The binder covers a largely helical surface of an ArsR family transcriptional regulator from Aminobacter. This surface joins helices near the N-terminus to helices and a loop near the C-terminus, and it mixes aromatic and aliphatic side chains with charged ones.

Target sequence: MSEIHDAMFRALSDPTRRGLFERLCREGDTTVVGLLSGAGVSQPVVSRHLKVLKSAGLVRDRHEGRYTYYSAERAALRTLVDWTSEMSGFWNDRFDDLDNLLRRMDQ

The binder is a nanobody (VHH) of 117 residues, numbered sequentially along the chain and not by an antibody scheme.

Starting sequence: QVQLVESGGGLVQPGGSLRLSCAASRSLFDFFFAGWYRQAPGKERESVASHFIGGILLYADSVKGRFTISRDNAKNTVYLQMNSLKPEDTAVYYCTTLDFERRRLSWGQGTQVTVSS

Predicted starting complex, target first:
């Protein structure tokens, strides 16, 4: 297992971080303030979790004016889906469908 | 350790419907990956339906349009709605999820689906 996989799994071992990552995958670019809604934790805690996710390569940020936006890294999602598919051991045809879906998420 | 319990299998006539349920003991189940696999006698286990993070759904070609995977996060449960069942769908159906702490898939015990006249 590569160092990249290790870091991703460590970052996603926390339920709060998984929830934040799932929201970014579903909702797209979101500010820290936007993620506070429904997070159940304070803004400093959300920011700390996002830094852990960023360090693991799962999310990226960008600064626009006074706001910082976060989004899920498409390459990280592909890596995790590929690993999961290899663990299941059963199919090659699904990579094309997944690539199309992941490209749409970048739009 | 995540425990998965499948239910909802049984004997049904061709053209019938069944809904399989998979209850998880912890919420690890519903974030990144949950899947349904099946294994018929003498055959290799094959993927049937997958629910990935962000609502990404993948289906085997043989079940597209007939099967629907869904989840209920409040109940930590994943479902497989199976419509227009065919004898070829006869198999033991297993649910699985990604266990991030153990870095492996966790599997249920399976539930038998038999489609026969």
């Amino acid at each position: 297992m590569s160092e990249i996989h290790d870091a991703m799994f460590r970052a996603l071992s926390d339920p709060t971080r998984r929830g934040l990552f799932e929201r970014l995958c579903r909702e797209g670019d979101t500010t820290v303030v936007g993620l506070l809604s429904g997070a159940g934790v304070s803004q400093p805690v959300v920011s700390r979790h996002l830094k852990v996710l960023k360090s693991a390569g799962l999310v990226r940020d960008r600064h626009e004016g006074r706001y910082t936006y976060y989004s899920a890294e498409r390459a990280a999602l592909r890596t995790l889906v590929d690993w999961t598919s290899e663990m299941s051991g059963f199919w090659n045809d699904r990579f094309d469908d997944l690539d199309n879906l992941l490209r749409r998420m970048d739009q | 350790q995540v425990q998965l319990v499948e239910s909802g299998g049984g004997l049904v006539q061709p053209g019938g419907s069944l809904r399989l349920s998979c209850a998880a003991s912890r919420s690890l189940f519903d974030f990144f990956f949950a899947g349904w696999y099946r294994q018929a006698p003498g055959k290799e286990r094959e993927s049937v339906a997958s629910h990935f993070i962000g609502g990404i759904l993948l289906y085997a070609d043989s079940v597209k349009g007939r099967f629907t995977i869904s989840r209920d996060n409040a109940k930590n449960t994943v479902y497989l709605q199976m419509n227009s069942l065919k004898p070829e769908d006869t198999a033991v159906y297993y649910c699985t999820t990604l266990d991030f702490e153990r870095r492996r898939l966790s599997w249920g015990q399976g539930t038998q689906v038999t489609v026969s006249s």

All structures and changes in binding described here come from computation, with no laboratory measurement behind them. Edits always refer to the binder, and each variant is built on and compared with the incumbent, the best design so far. The first incumbent is the starting design, for which no reliable binding position is predicted.

F32Y/I53V/L58F/E101L, spread over all three CDRs, weakens predicted binding. Neither this variant nor the starting design is placed reliably on the target, so contacts cannot explain the difference. The starting design stays.

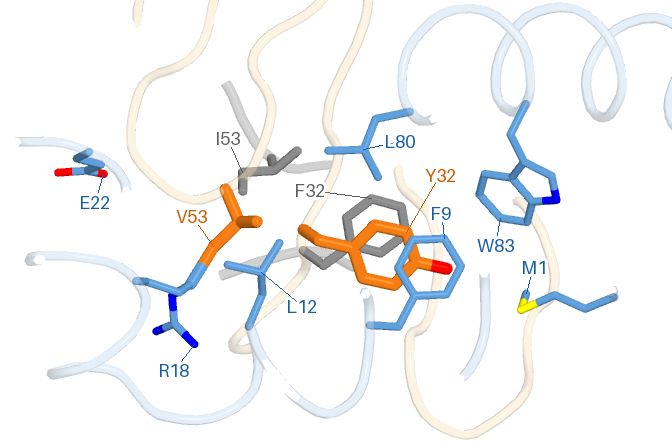
I53V and F32Y are shown with target F9, L12, R18 and E22, with old side chains gray, new ones orange and target residues blue. Only one of the repeated predictions is pictured each time, with dashes for its possible hydrogen bonds; only those that persist from model to model count as bonds in the text.

With F31S/F32L/I53L/I56G, the modelled interaction gets weaker. The edits remove two aromatic rings from CDR1 and a branched side chain from CDR2. Placement is again uncertain, leaving the cause unknown, and the edits are dropped.

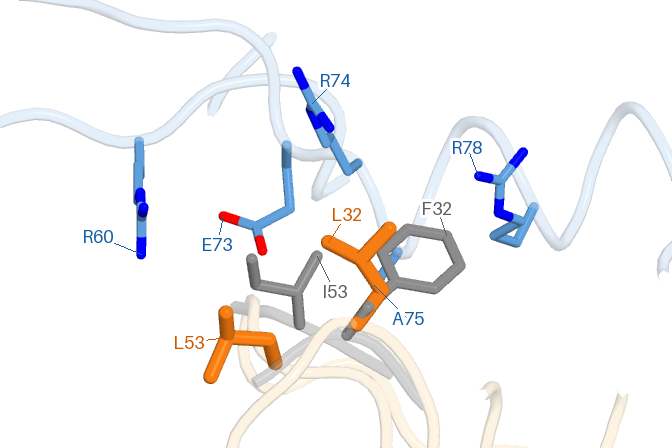
F32L and I53L are superposed on the old side chains, with target R60, E73, R74 and R78.

F29S/G54L/L58K makes predicted binding much stronger and becomes the incumbent. A well-defined complex now appears. In CDR2, L54 supplies a side chain where glycine had none and rests against target C25, R26 and L101. K58 lies along target F90 and F95 and hydrogen-bonds to the backbone of R94, a setting that suits lysine's greasy stem and polar tip. S29 in CDR1 only grazes the target around R18. The CDR2 edits are the likelier contributors, though none is tested alone.

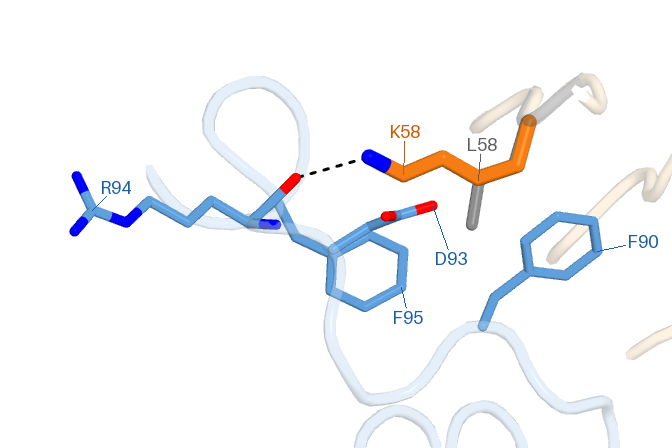
L58K appears in an overlay with target F90, D93, R94 and F95.

For S50T/L98E/F100T, predicted binding is much weaker. In the incumbent, binder S50 meets target F90, while in CDR3 binder L98 contacts target F9 and W83 and binder F100 contacts target F9, L12 and R18. A carboxylate and a small polar side chain are probably poor cover for this hydrophobic patch. The complex loses its definition, and the variant is discarded.

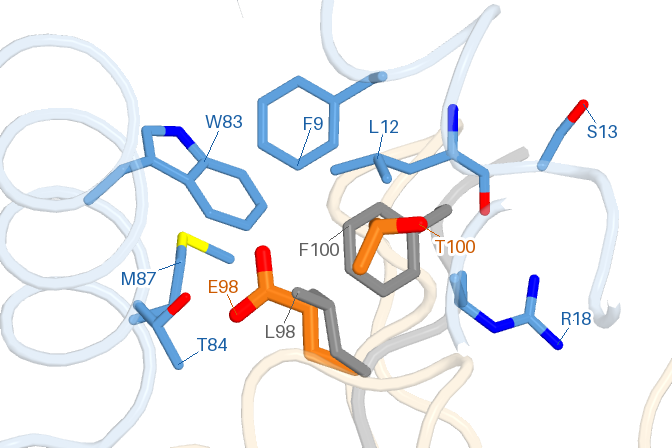
F100T and L98E are overlaid beside target F9, L12, R18 and W83.

L54I/I56P/F100Q also weakens the modelled interaction greatly and is not kept. It reshapes binder L54, puts proline where binder I56 lay against target L98 and L101, and replaces the ring at position 100 with an amide. Lost hydrophobic packing or a constrained CDR2 backbone could be responsible, but the variant has no dependable structure to show which.

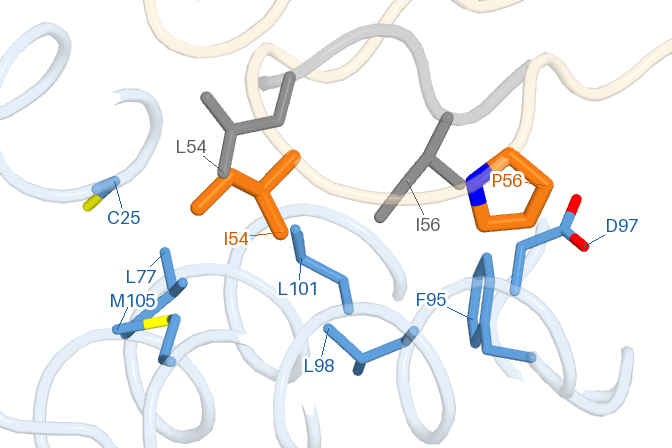
The overlay shows L54I and I56P with target C25, L77, L98 and L101.

With L98F/R102S, the modelled interaction gets stronger, and both edits are carried forward. Binder L98 had contacted target F9 and W83, whereas the phenylalanine contacts F9 and T84. Position 102 has no lasting contact as either arginine or serine. The larger ring beside target F9 is therefore the more plausible cause, although an indirect effect of removing the charge remains possible.

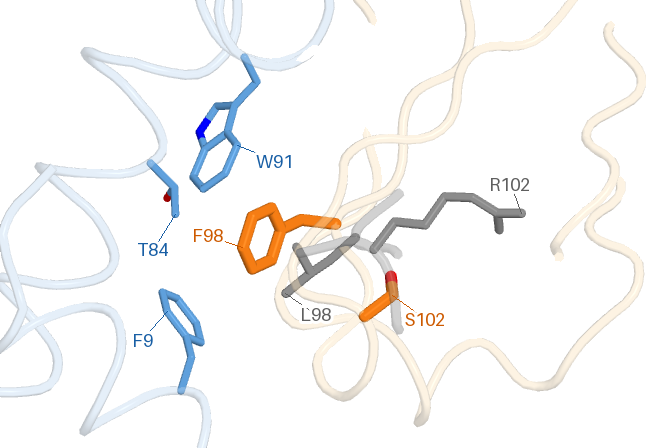
L98F and R102S are superposed on the old side chains, with target F9, T84 and W91.

K58S/R103M leaves predicted binding much weaker. Binder R103 forms a salt bridge with target D6 and leans on F9. Methionine still touches both but cannot pair with the carboxylate. Position 58, only lightly engaged in this incumbent, moves from the edge of target S85 to that of R94 as the binder shifts. The lost salt bridge is a reasonable explanation, and the incumbent stands.

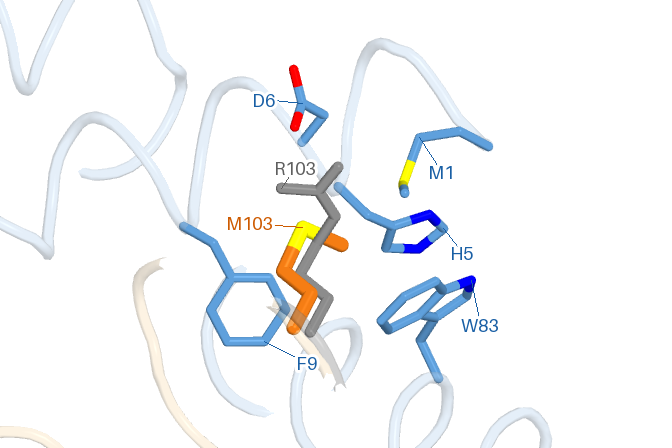
R103M is shown in an overlay with target D6, F9 and W83.

Predicted binding falls steeply with F32L/F33M/F52H/L54F. In the incumbent, binder F32 sits among target F9, L77, L80, V81 and T84, with binder F33 on T84 and binder F52 on V81. All three phenylalanines are replaced, while a bulkier ring takes the place of binder L54 against target E22, C25 and R26. No credible complex remains to separate these effects, and the edits are dropped.

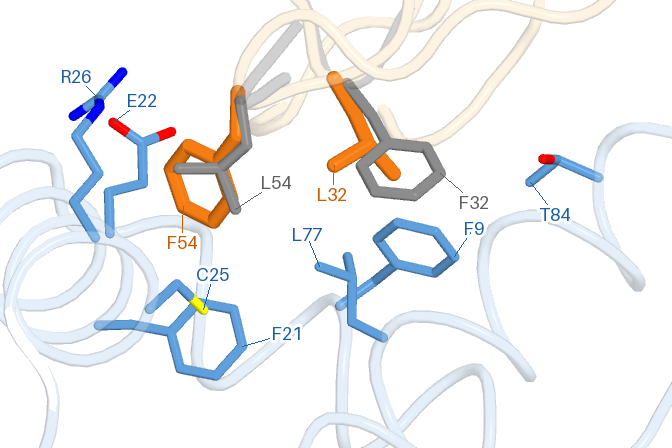
L54F and F32L are overlaid with target F9, E22, C25, R26 and T84.

F33S/F52I/I56Y gives a much weaker modelled interaction and is set aside. Serine loses the contact that binder F33 made with target T84, and tyrosine loses the slight touch of binder I56 on target L77. Isoleucine at position 52 still reaches target V81, but the binder changes position. The two phenylalanines may help seat it on this helix.

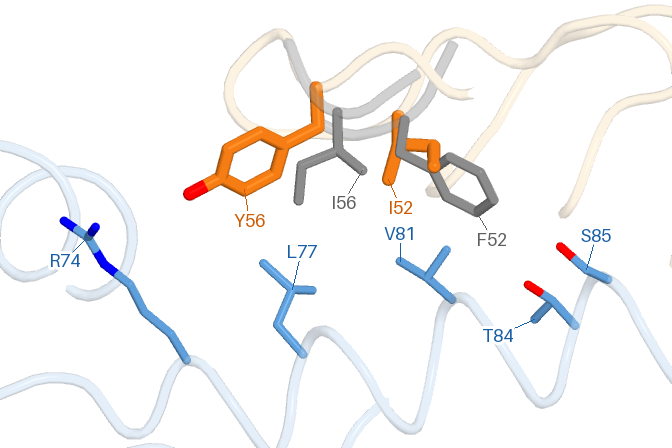
I56Y and F52I are shown with target L77, V81 and T84.

With S29W/F52E/R103I/L105N, predicted binding is far weaker. The edits add bulk near target R18, place a charge where binder F52 met target V81, remove the partner of target D6, and make the CDR3 side chain on target S88 polar. Any of these might be costly. The binder can no longer be located with confidence, and the incumbent is retained.

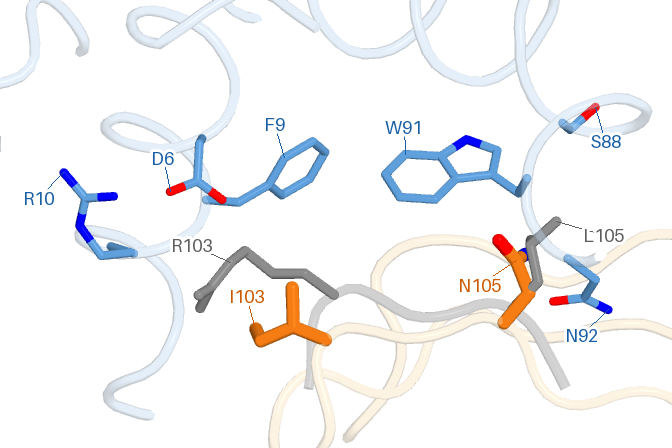
An overlay shows R103I and L105N with target D6, F9, R10 and S88.

F32Y/F33Y/F100T sharply weakens the modelled interaction and is rejected. The tyrosines keep their rings but add hydroxyls, one at the position enclosed by target F9, L80 and V81. Threonine again removes the ring that covered target F9 and L12. Added polarity may be unwelcome here, but with placement uncertain the tyrosines cannot be judged apart from F100T.

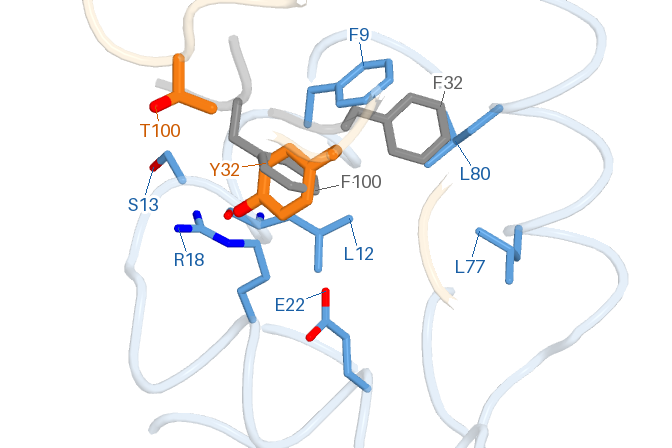
F32Y and F100T are overlaid beside target F9, L12, R18 and L80.

For F32I/F100I/E101A, predicted binding is again much weaker, and the edits are not adopted. Binder E101 only brushes target S13, whereas binder F32 and F100 both bear on target F9. Isoleucine preserves their hydrophobic character, yet the complex becomes ill-defined. This suggests that the size and flat shape of the ring matter at one or both positions.

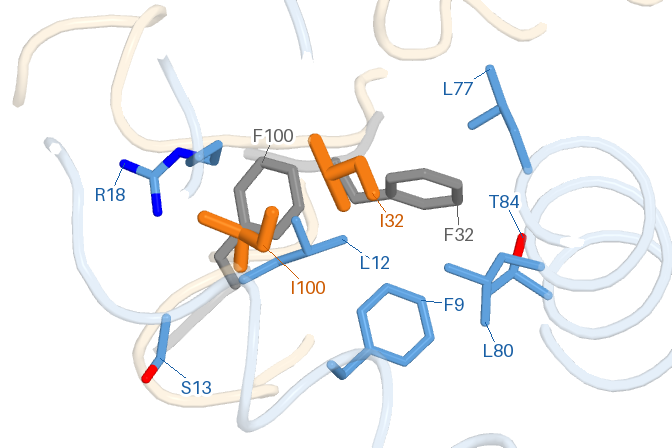
F32I and F100I appear in an overlay with target F9, L12, L80 and T84.

The modelled interaction gets much weaker with F33H/F52L/L54M/F98L. The edits reverse the earlier change at position 98 and alter the side chains on target T84, V81 and the E22–R26 stretch. Each is fairly conservative, so small losses of fit may add up, although no trustworthy structure confirms this. The incumbent is unchanged.

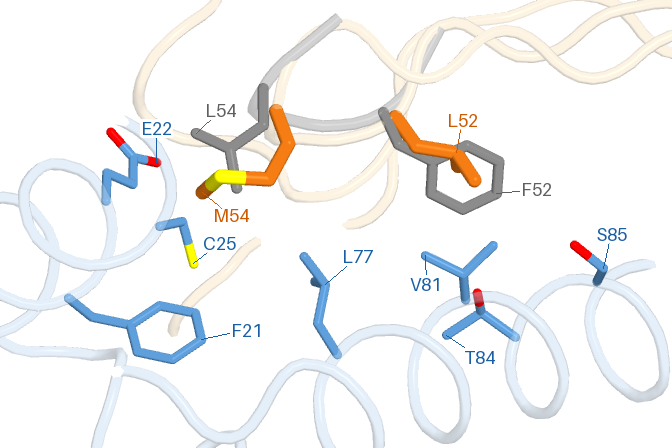
L54M and F52L are overlaid with target E22, C25, V81 and T84.

D30Y/G55N/E101D/L105F strengthens predicted binding and becomes the incumbent. Binder L105 reached only target S88, but phenylalanine spreads over W83, T84, M87 and S88. Binder Y30, N55 and D101 merely skim target R18, D97 and S13, respectively. Elsewhere, framework R45 gains a hydrogen bond to the backbone of target S88, binder L54 reaches target L77, and target T84 exchanges binder F98 for binder F52. The broader packing at position 105 is the most apparent cause, though it is not isolated.

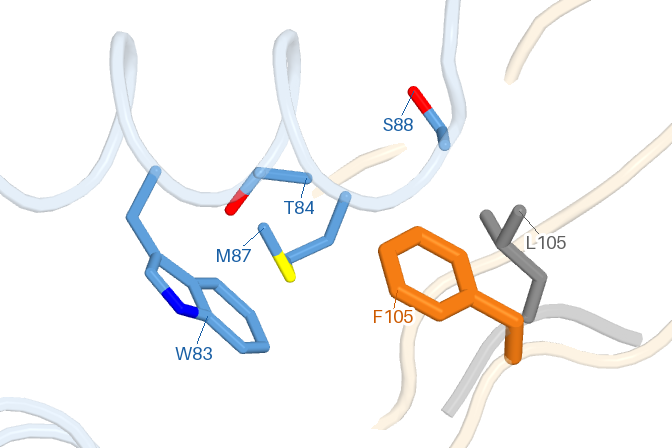
L105F is shown in an overlay with target W83, T84, M87 and S88.

F32M/K58F/Y59I makes predicted binding much weaker and is discarded. By now binder K58 lies against target W91 and F95, forms a salt bridge with D93 and hydrogen-bonds to the R94 backbone. Phenylalanine can supply neither polar interaction. The variant also gives up the enclosed ring of binder F32 and alters Y59, at the fringe of target W91. It has no reliable placement, so the cost cannot be apportioned.

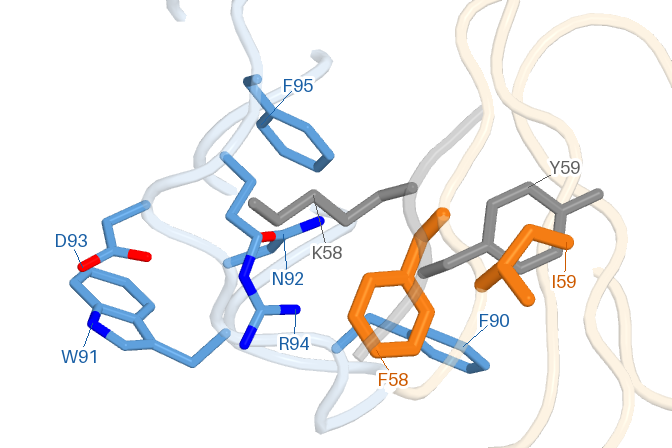
K58F and Y59I are shown with target W91, D93, R94 and F95.

With L54G/F105L, which restores two starting residues, the modelled interaction gets far weaker. Glycine makes a backbone hydrogen bond to target E22 but forfeits the leucine's packing on E22, C25, R26, L77 and L101. Leucine at position 105 meets target F95 in place of the W83–S88 stretch. The binder shifts, gaining contacts through its I53 and I56 while its F32 leaves target V81 and its F33 and Y37 leave target F90. One or both larger side chains probably anchor the interface, and both are retained.

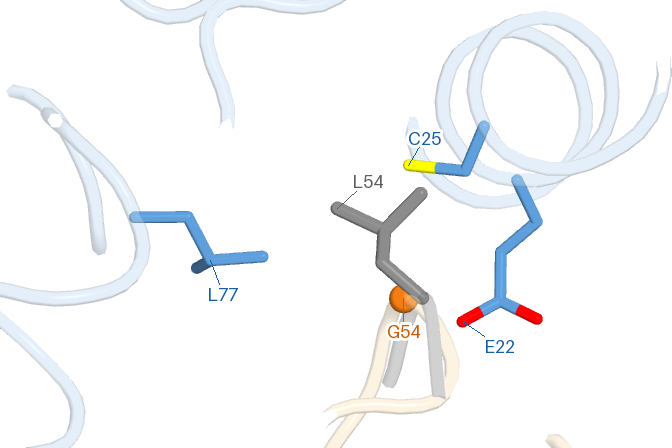
L54G appears in an overlay with target E22, C25 and L77.

Predicted binding is much weaker for F32L/Y59F, so the incumbent stays. Position 59 grazes target W91 with or without its hydroxyl. Leucine at position 32 keeps target F9 and picks up L12, but loses L80, V81 and T84. Binder L54 gains a backbone hydrogen bond to target E22, while binder R45 and L57 lose theirs to target S88 and D97, and binder R103 leaves target R10. The likeliest reading is that phenylalanine bridges the two target helices in a way leucine cannot.

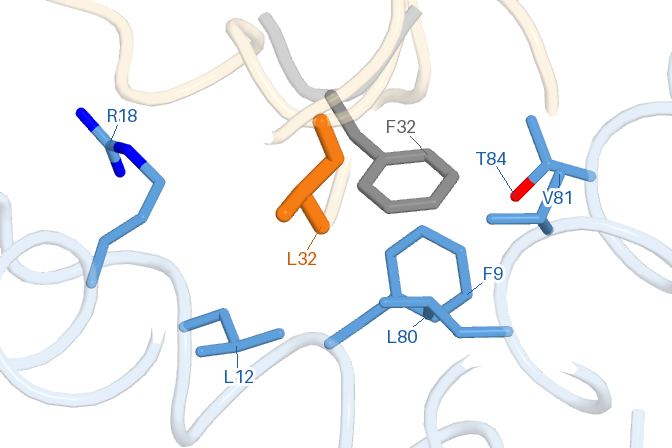
F32L is shown with target F9, L12, L80, V81 and T84.

F52L/D101R greatly weakens the modelled interaction and is not carried forward. Leucine holds on to target V81 and F95 but loses the contacts of binder F52 with T84 and W91. Arginine loses the marginal contact with target S13. New contacts from binder Y30 to target P15 and from the binder L54 backbone to target R26 do not compensate. The smaller side chain at position 52 probably underfills its site, although the charge reversal may contribute.

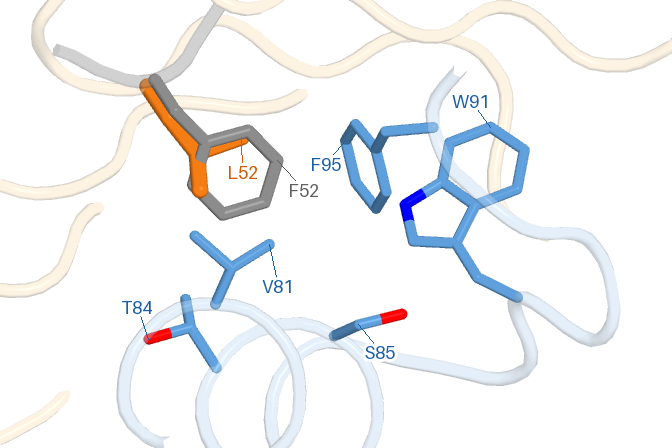
F52L is shown with target V81, T84, W91 and F95.

S50G/I53T/F98Y/R103K yields much weaker predicted binding and is dropped. Glycine removes the hydroxyl of binder S50, which is hydrogen-bonded to target W91. Threonine shortens the side chain on target E22, and tyrosine adds polarity beside target M1, F9 and W83. Lysine keeps the charge that pairs with target D6 but lacks arginine's flat guanidinium group. The modelled complex is too uncertain to identify the main loss.

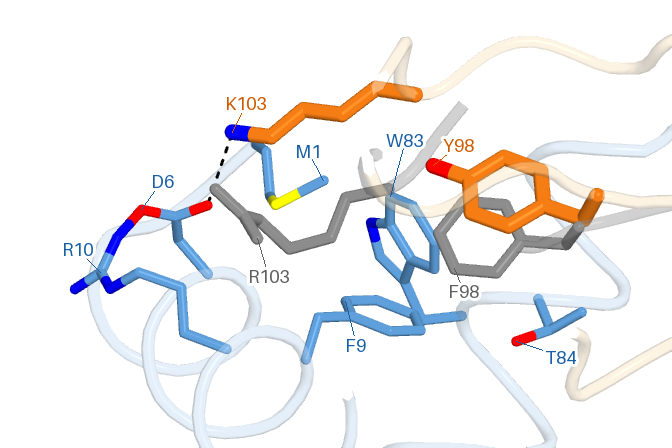
R103K and F98Y are shown with target M1, D6, F9, R10 and W83.

The best design overall carries F29S/D30Y/G54L/G55N/L58K/L98F/E101D/R102S/L105F. Its interface is modelled with confidence, and its predicted binding is much stronger than that of the starting design.

Final sequence: QVQLVESGGGLVQPGGSLRLSCAASRSLSYFFFAGWYRQAPGKERESVASHFILNILKYADSVKGRFTISRDNAKNTVYLQMNSLKPEDTAVYYCTTFDFDSRRFSWGQGTQVTVSS

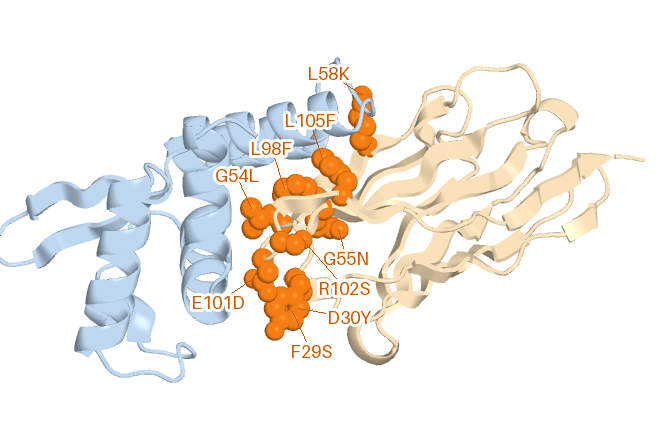
The whole final complex is shown with the target pale blue, the binder pale orange and side chains that differ from the start as orange spheres.

For this target, the predictions favor a broad aromatic surface with a few well-placed polar groups, though every variant combines edits and individual roles remain inferred. Binder F32, F98 and F100 surround target F9, with binder F32 also reaching target L80, V81 and T84. Binder F52 links target V81 and T84 to W91 and F95, binder F33 covers target T84 and F90, and binder F105 covers the W83–S88 stretch. Phenylalanine is the preferred side chain at each of these positions, while leucine suits position 54, against target E22, C25, R26, L77 and L101.

Among polar groups, the models favor lysine at position 58 for target D93 and the R94 backbone, arginine at 103 for target D6 despite the like charge of nearby R10, and serine at 50 for target W91. The framework also takes part, with binder Y37, R45, S47 and A60 engaging target S88, F90 and W91. The changes to avoid, by these predictions, are shrinking or adding polarity to the central rings, altering L54, and removing the charges at 58 and 103. Even mild exchanges such as phenylalanine to leucine recur in variants with much weaker predicted binding, so fit appears to matter as much as hydrophobicity.